Edits to a minibinder against a Chlorovirus DNA-binding protein

The target was the double-stranded DNA-binding protein from Chlorovirus.

Target sequence: MATFIKNVERYVELHKNLAEAAKTTKDMRKEKTILGKELLEYMMQHQIADHVHDGFEIINKIREVKNKLSVEMIENMLENFVNENLDAEKIDRIVNAIVESEMSGDTKNALVVKKVKEPKKPRGKKGQDTETEGDYGLE

Starting binder: SPMEMLSELARRVRRVGEAGGSDAYEELKALLRELLEILRAAKRSGELTPAVLREIKDVFMMMLYYMKKVMEAQ

Computed backbone of the complex, before any changes:
């Protein structure tokens, strides 16, 4: 009986603590997201490509925004065409949209955080011809 | 394989589109359904490679060309 009551007390305590930790984690993710947007804007405005703090690197990375026309949009167009009667103007508009999707070069900047890697010891190996080798990756 | 199915579909599209006729538009729409099924099957099997996707786009463009040609002939 006493062990059961102690276990109930501990179980309820953990339940409450886990709920509070989940809320705290959610709030921290929200704040981190807000700060990330502000950092990215500042780094873009001041042409800062990266910054190292406390063993972590924050990188302003240029990513291509691929036009989703390549997969989801083609699928949606096919679904619509199967179900509709079309006229020449609709066909021309879709042909032009497909052609233009191949020419889209849209990009956006994204903030990436990663741990700074330690220098690699030479070893990986491919056999260079020195005997102690594995001097790969330091350079 | 998706590329083999797309190659065969392309041959059928050309055949229907060049022959024309009163049924060509509806035959081309039936081939569109087949193209959509090929895309979906490739997605499910993880075979939607860039080469497969480009061929899907090429066949789709060919279908649109022939559908327009058939509509204008009538």
């Amino acid at each position: 009986m006493a062990t059961f009551i102690k276990n109930v007390e501990r179980y309820v305590e953990l339940h409450k603590n886990l709920a509070e930790a989940a809320k705290t984690t959610k709030d921290m993710r929200k704040e981190k997201t807000i700060l990330g947007k502000e950092l990215l804007e500042y780094m873009m405005q001041h042409q800062i490509a990266d910054h190292v703090h406390d063993g972590f690197e924050i990188i302003n990375k240029i990513r291509e925004v691929k036009n989703k026309l390549s997969v989801e949009m083609i699928e949606n167009m096919l679904e619509n065409f199967v179900n509709e009667n079309l006229d020449a103007e609709k066909i021309d508009r879709i042909v032009n949209a497909i052609v233009e999707s191949e020419m889209s070069g849209d990009t956006k900047n994204a903030l990436v955080v990663k741990k700074v890697k330690e220098p690699k010891k030479p070893r990986g190996k491919k056999g260079q011809d020195t005997e102690t080798e594995g001097d790969y990756g330091l350079e | 394989s998706p590329m083999e199915m797309l190659s065969e579909l392309a041959r059928r599209v050309r055949r229907v589109g060049e022959a024309g006729g009163s049924d060509a538009y509806e035959e081309l729409k039936a081939l569109l359904r087949e193209l959509l099924e090929i895309l979906r099957a490739a997605k499910r099997s993880g075979e939607l490679t860039p080469a497969v996707l480009r061929e899907i786009k090429d066949v789709f463009m060919m279908m649109l060309y022939y559908m327009k040609k058939v509509m204008e002939a009538q």

All structures and changes in binding described here were predicted by computation, not measured.

The first mutant carried E27Q in helix 2 of the binder, where the glutamate had no lasting contact with the target. Computed binding was about level with that of the parent sequence, meaning the best design up to that point. The glutamine also stayed clear of the target, which probably explains why losing the charge mattered so little. The edit was not kept.

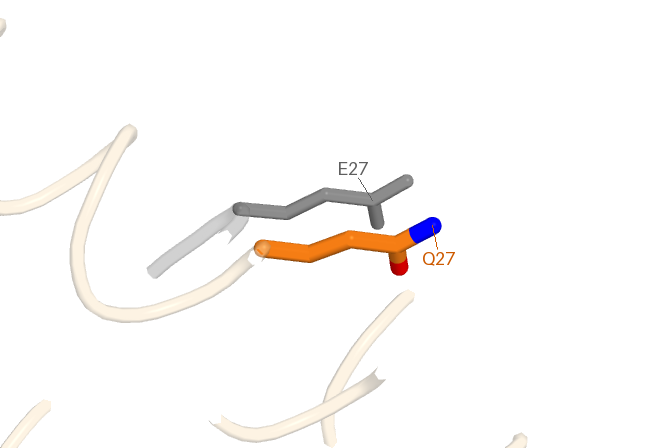
E27Q, with no target residue near enough to draw; close-ups show the old side chain in gray, the new one in orange and target residues in blue. Here and below, any dashes link polar atoms that lie close in one sampled model; the discussion ignores those that don't recur across predictions.

I56W put a tryptophan into helix 3, in place of an isoleucine that only grazed the target's I74. This mutant was inferior by the score and was dropped. It could not be placed reliably on the target. One plausible reading is that the bulky indole ring needed more room than this edge of the interface offered.

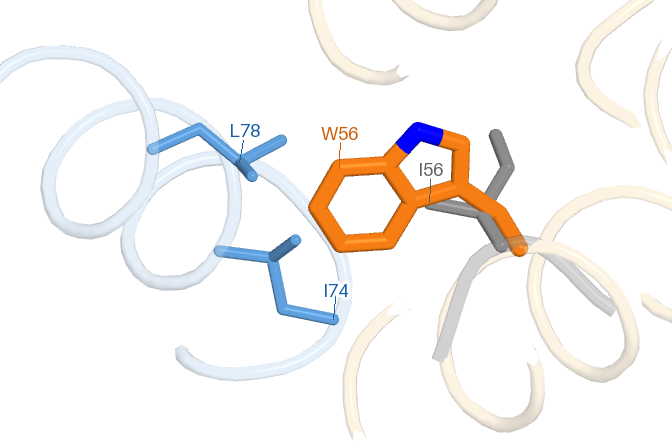
I56W laid onto the parent's pose, with target residues I74 and L78.

M61K replaced a helix 3 methionine that rested against the target's V95 and I98. Computed binding went down, so the methionine stayed. No dependable structure of the complex emerged. Lysine is long and flexible like methionine, but its charged tip was probably a poor partner for those hydrocarbon side chains.

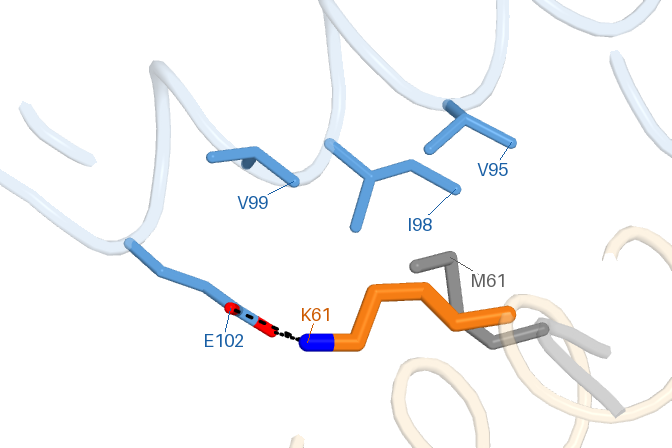
M61K beside target residues V95, I98, V99 and E102.

The next mutant combined L35M, L36I and L39M along helix 2. In the parent sequence, L35 touched the target's L78, L36 touched L78 and E79, and L39 lay against E75. The set was predicted to diminish binding and was discarded. The binding arrangement was uncertain, and no single edit could be blamed. All three preserved hydrophobic character, which suggests that side-chain shape also mattered on this face.

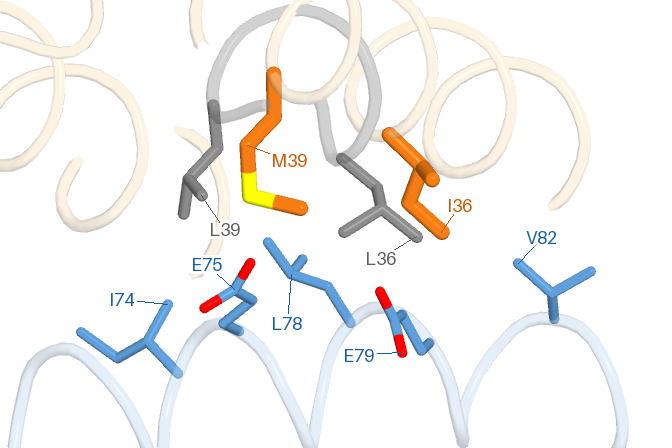
L36I and L39M with target residues I74, E75, L78, E79 and V82.

F60Y added a hydroxyl to a helix 3 ring seated among the target's M77, L78, F81 and I98. By the score it was roughly a tie, and F60 was retained. The tyrosine held the same neighbors and also reached I94. Elsewhere, binder K29 gained a hydrogen bond to target N85 and binder R54 met target L69, while binder R40 stopped packing against target E79. The site apparently accepted either aromatic ring, with no net benefit from the hydroxyl.

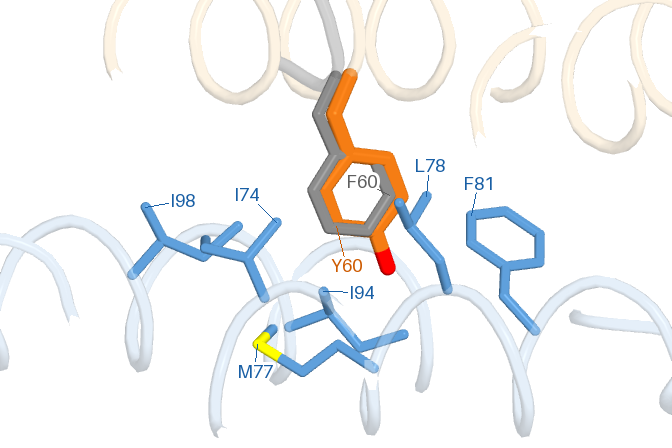
F60Y among target residues I74, M77, L78, F81, I94 and I98.

With L53S, a helix 3 leucine that leaned on the target's V71 became a small polar residue. Predicted binding was essentially unchanged, and the parent sequence stood. The serine scarcely reached V71, but the binder's L39 now made contact with that valine, which may have offset the loss.

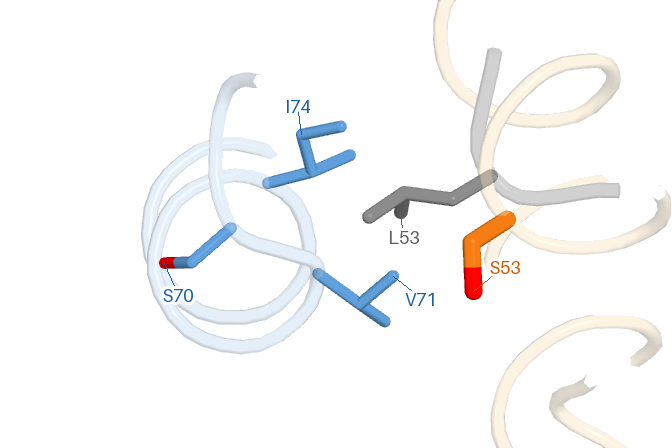
L53S near target residues S70, V71 and I74.

R40Y exchanged a helix 2 arginine that formed salt bridges with the target's E75 and E79 and also lay along E79. The edit lowered computed binding and was not carried forward. The model gave no trustworthy placement for the mutant. Tyrosine has no positive charge to offer those glutamates, so losing the salt bridges was the likely cost.

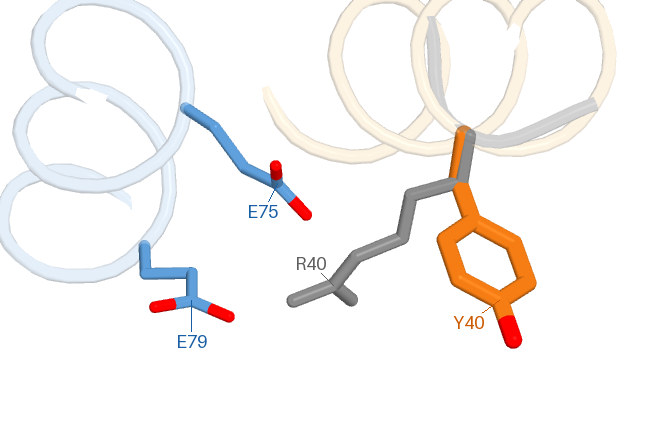
R40Y laid onto the parent's pose, with target residues E75 and E79.

Y25V removed a helix 2 tyrosine that made a hydrogen bond to the backbone of the target's L86. The mutant was superior by the score and became the parent sequence. The valine had no consistent target contact, and binder K29 also lost its hydrogen bond to the backbone of target E84, while binder M67 gained packing against target I91. Removing the large ring may have let helix 3 settle more favorably, but the contacts did not clearly explain the gain.

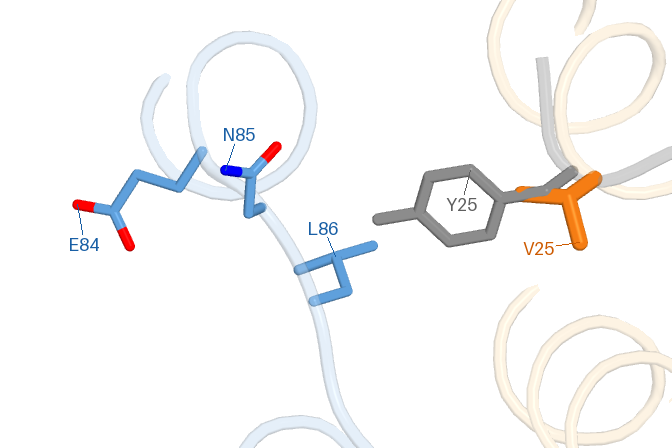
Y25V with target residues E84, N85 and L86.

On that new background, L39V shortened the helix 2 leucine lying against the target's E75. It was predicted to diminish binding, and the leucine was kept. There was no reliable complex to inspect. Valine has less reach than leucine and is less favorable in a helix, and either could have contributed. The earlier mutant containing L39M also fitted a preference for leucine, though it did not isolate this position.

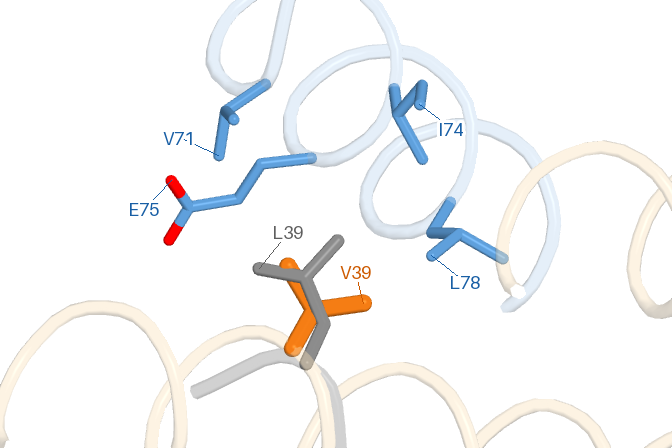
L39V with target residues V71, I74, E75 and L78.

L48M, L53M and K68V were then made together. The binder's loop residue L48 touched target V71. In helix 3, L53 now touched target L69, V71 and I74, while K68 lay across target A88, I91 and D92 and formed a salt bridge with D92. Computed binding fell, and none of the edits was kept. The bound geometry was unresolved. Losing the lysine's charge and reach was a reasonable suspect, but its effect could not be separated from those of the methionines.

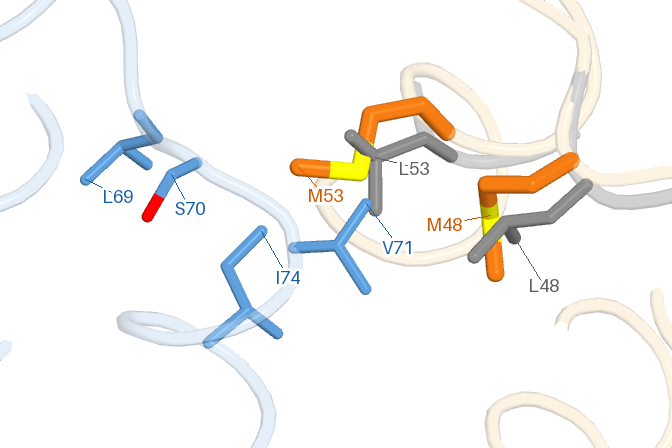
L53M and L48M with target residues L69, S70, V71 and I74.

M61V placed a short, branched side chain where the binder's methionine met target V95 and I98. By the score, this was inferior to the parent sequence, which remained in place. The mutant had no well-defined position on the target. Since valine is nonpolar, charge could not account for both this result and M61K, and the site may have needed reach as well as hydrophobicity.

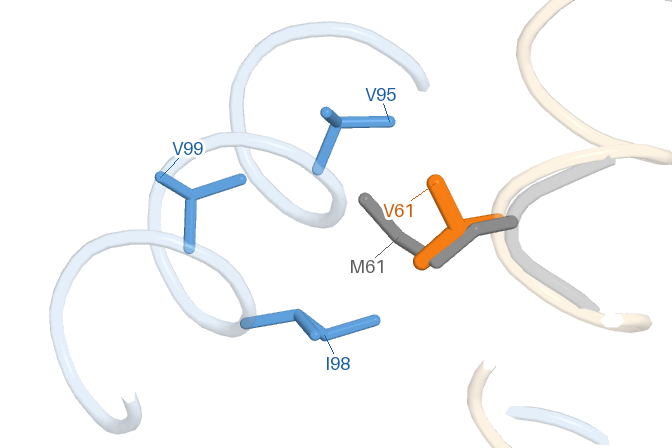
M61V facing target residues V95, I98 and V99.

R54L changed a helix 3 arginine that formed a salt bridge with the target's E102. Computed binding held about steady, and the edit was not adopted. The leucine gave up the ion pair and rested on target L69 instead. The two interactions may have been of similar value, or neither may have contributed much.

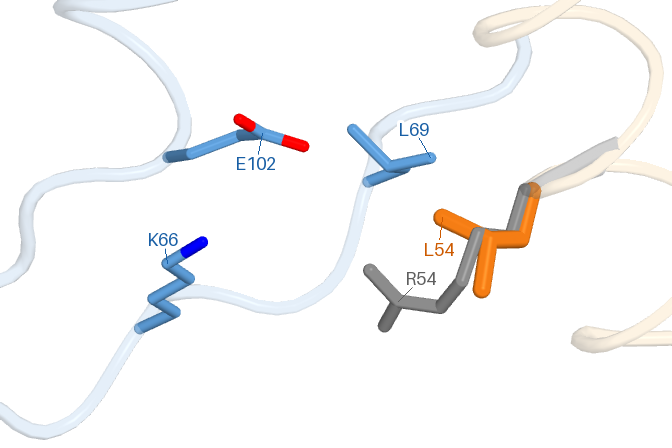
R54L with target residues K66, L69 and E102.

M61L was a more conservative replacement for the binder methionine touching target V95 and I98. Predicted binding declined, and M61 stayed. Once more, no convincing complex was obtained. With lysine, valine and leucine all inferior by the score, the simplest inference was that this spot favored methionine's combination of a long, unbranched chain and a nonpolar end.

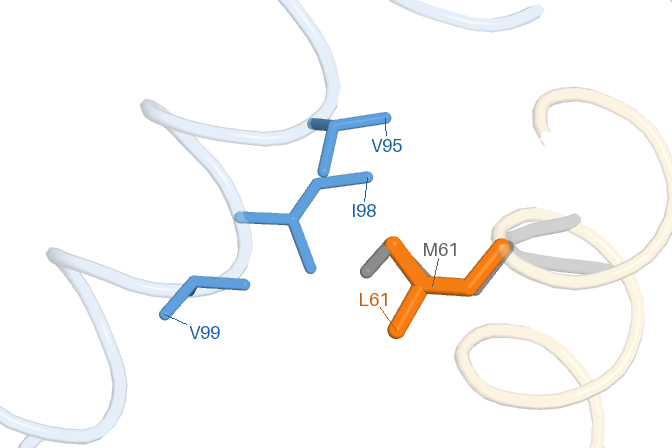
M61L facing target residues V95, I98 and V99.

L64D introduced an acid at a helix 3 position where leucine was surrounded by the target's F81, I91, I94 and V95. Computed binding went down sharply, and the mutant was rejected. Its new contacts could not be assigned with confidence. Burying a carboxylate among nonpolar residues strips away its water without supplying a partner, and that penalty probably came on top of the lost leucine packing.

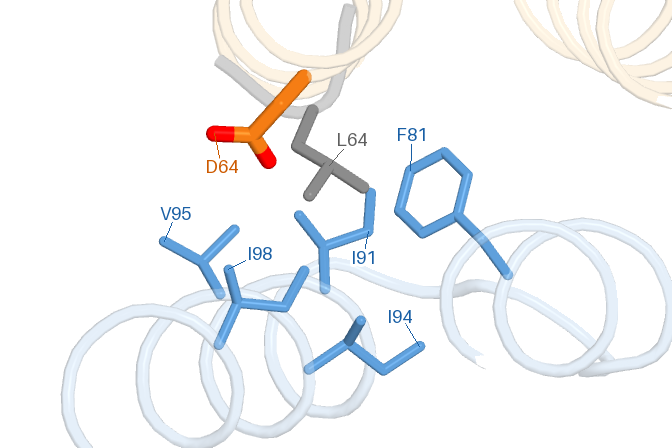
L64D among target residues F81, I91, I94, V95 and I98.

K57V replaced a helix 3 lysine that ran along the target's L69, I74 and I98 and formed a salt bridge with E102. This edit was predicted to boost binding, and it joined Y25V in the parent sequence. The valine retained L69 and I74 but gave up I98 and the salt bridge. A compact nonpolar residue may have suited this hydrophobic patch better than a flexible charged one, although the contacts alone did not show why. As with R54L, pairing with target E102 appeared dispensable.

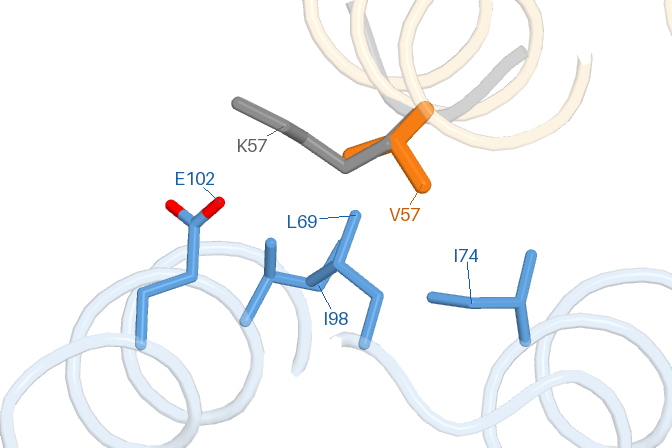
K57V with target residues L69, I74, I98 and E102.

Another mutant combined L32G in helix 2 with L53F and M71V in helix 3. Beforehand, L32 touched the target's L78, F81 and V82, L53 touched its L69 and V71, and M71 touched its D87. The combination was far superior by the score, and all three edits entered the parent sequence.

F53 spread across target L69, S70, V71 and I74. G32 only brushed the leucine's former partners, and V71 of the binder made glancing contact with target L86, D87 and A88. Binder K29 now lay against target V82 and formed hydrogen bonds to N85 and the backbone of E84. The ring may have improved coverage at one end of the interface while the smaller residues allowed a closer fit at the other. None of these edits was tested alone, so the credit belonged to the set.

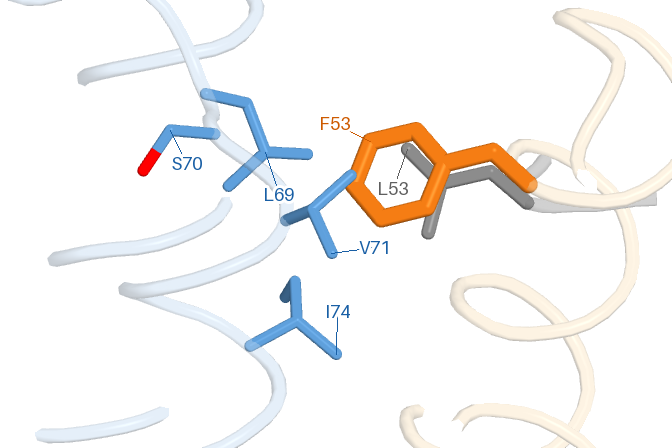
L53F with target residues L69, S70, V71 and I74.

L64F put an aromatic ring in place of the binder leucine that contacted target F81, I91, I94 and V95. Computed binding decreased, so L64 was retained. The phenylalanine touched the same residues, but the neighboring binder F60 lost target I94 and I98 and picked up I74, while binder L36 gained target E75. The extra bulk probably pushed F60 out of its preferred seat. Together with L64D, this suggested that position 64 was sensitive to both polarity and size.

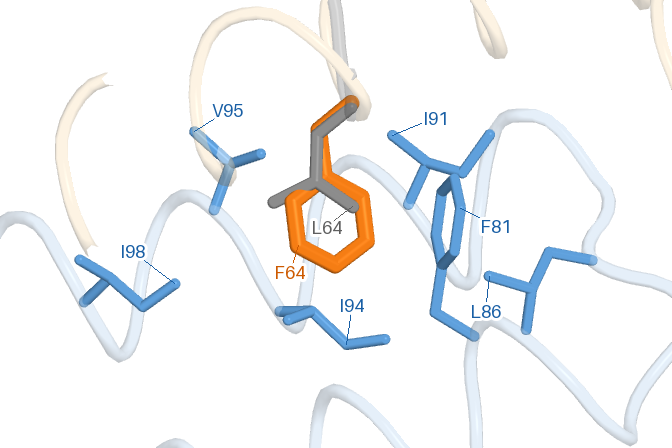
L64F among target residues F81, L86, I91, I94, V95 and I98.

The best design overall carried Y25V, L32G, L53F, K57V and M71V. It was far superior to the starting binder by the score, and its interface was predicted with confidence.

Final binder: SPMEMLSELARRVRRVGEAGGSDAVEELKALGRELLEILRAAKRSGELTPAVFREIVDVFMMMLYYMKKVVEAQ

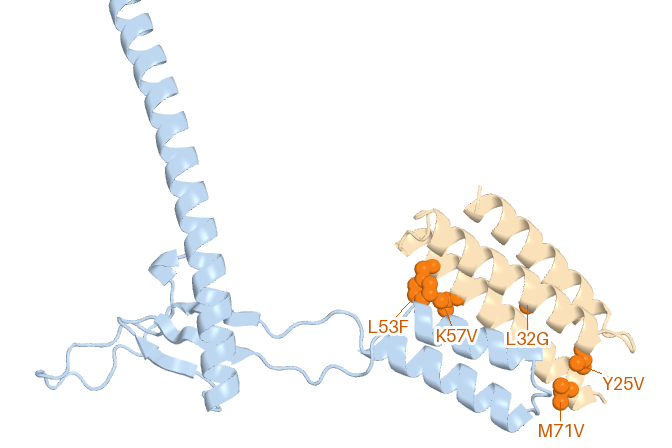
The whole final complex, with the target in pale blue, the binder in pale orange and side chains that differ from the start as orange spheres.

Taken together, the predictions favored a binder that covered the target's hydrophobic helical surface with closely fitted nonpolar side chains. On helix 3, that meant an aromatic ring at 60 against target M77, L78 and F81, methionine at 61 against I98, and leucine at 64 against F81, I91, I94 and V95. Near target L69 and I74, they favored valine at binder position 57, and phenylalanine at 53 when accompanied by glycine at 32 and valine at 71. On helix 2, they favored valine over tyrosine at 25 and keeping the leucines at 35, 36 and 39, although only 39 was tested alone.

Around that core, the best model retained positive side chains: binder R40 and K43 at the target's E75 and E79 patch, K68 at target D92, and K29 at the target's E84 and N85 loop. Of these, only R40 was changed in isolation. The predictions argued against replacing it with tyrosine, putting charge at 61 or 64, adding bulk at 56 or 64, and shortening the side chains at 39 or 61.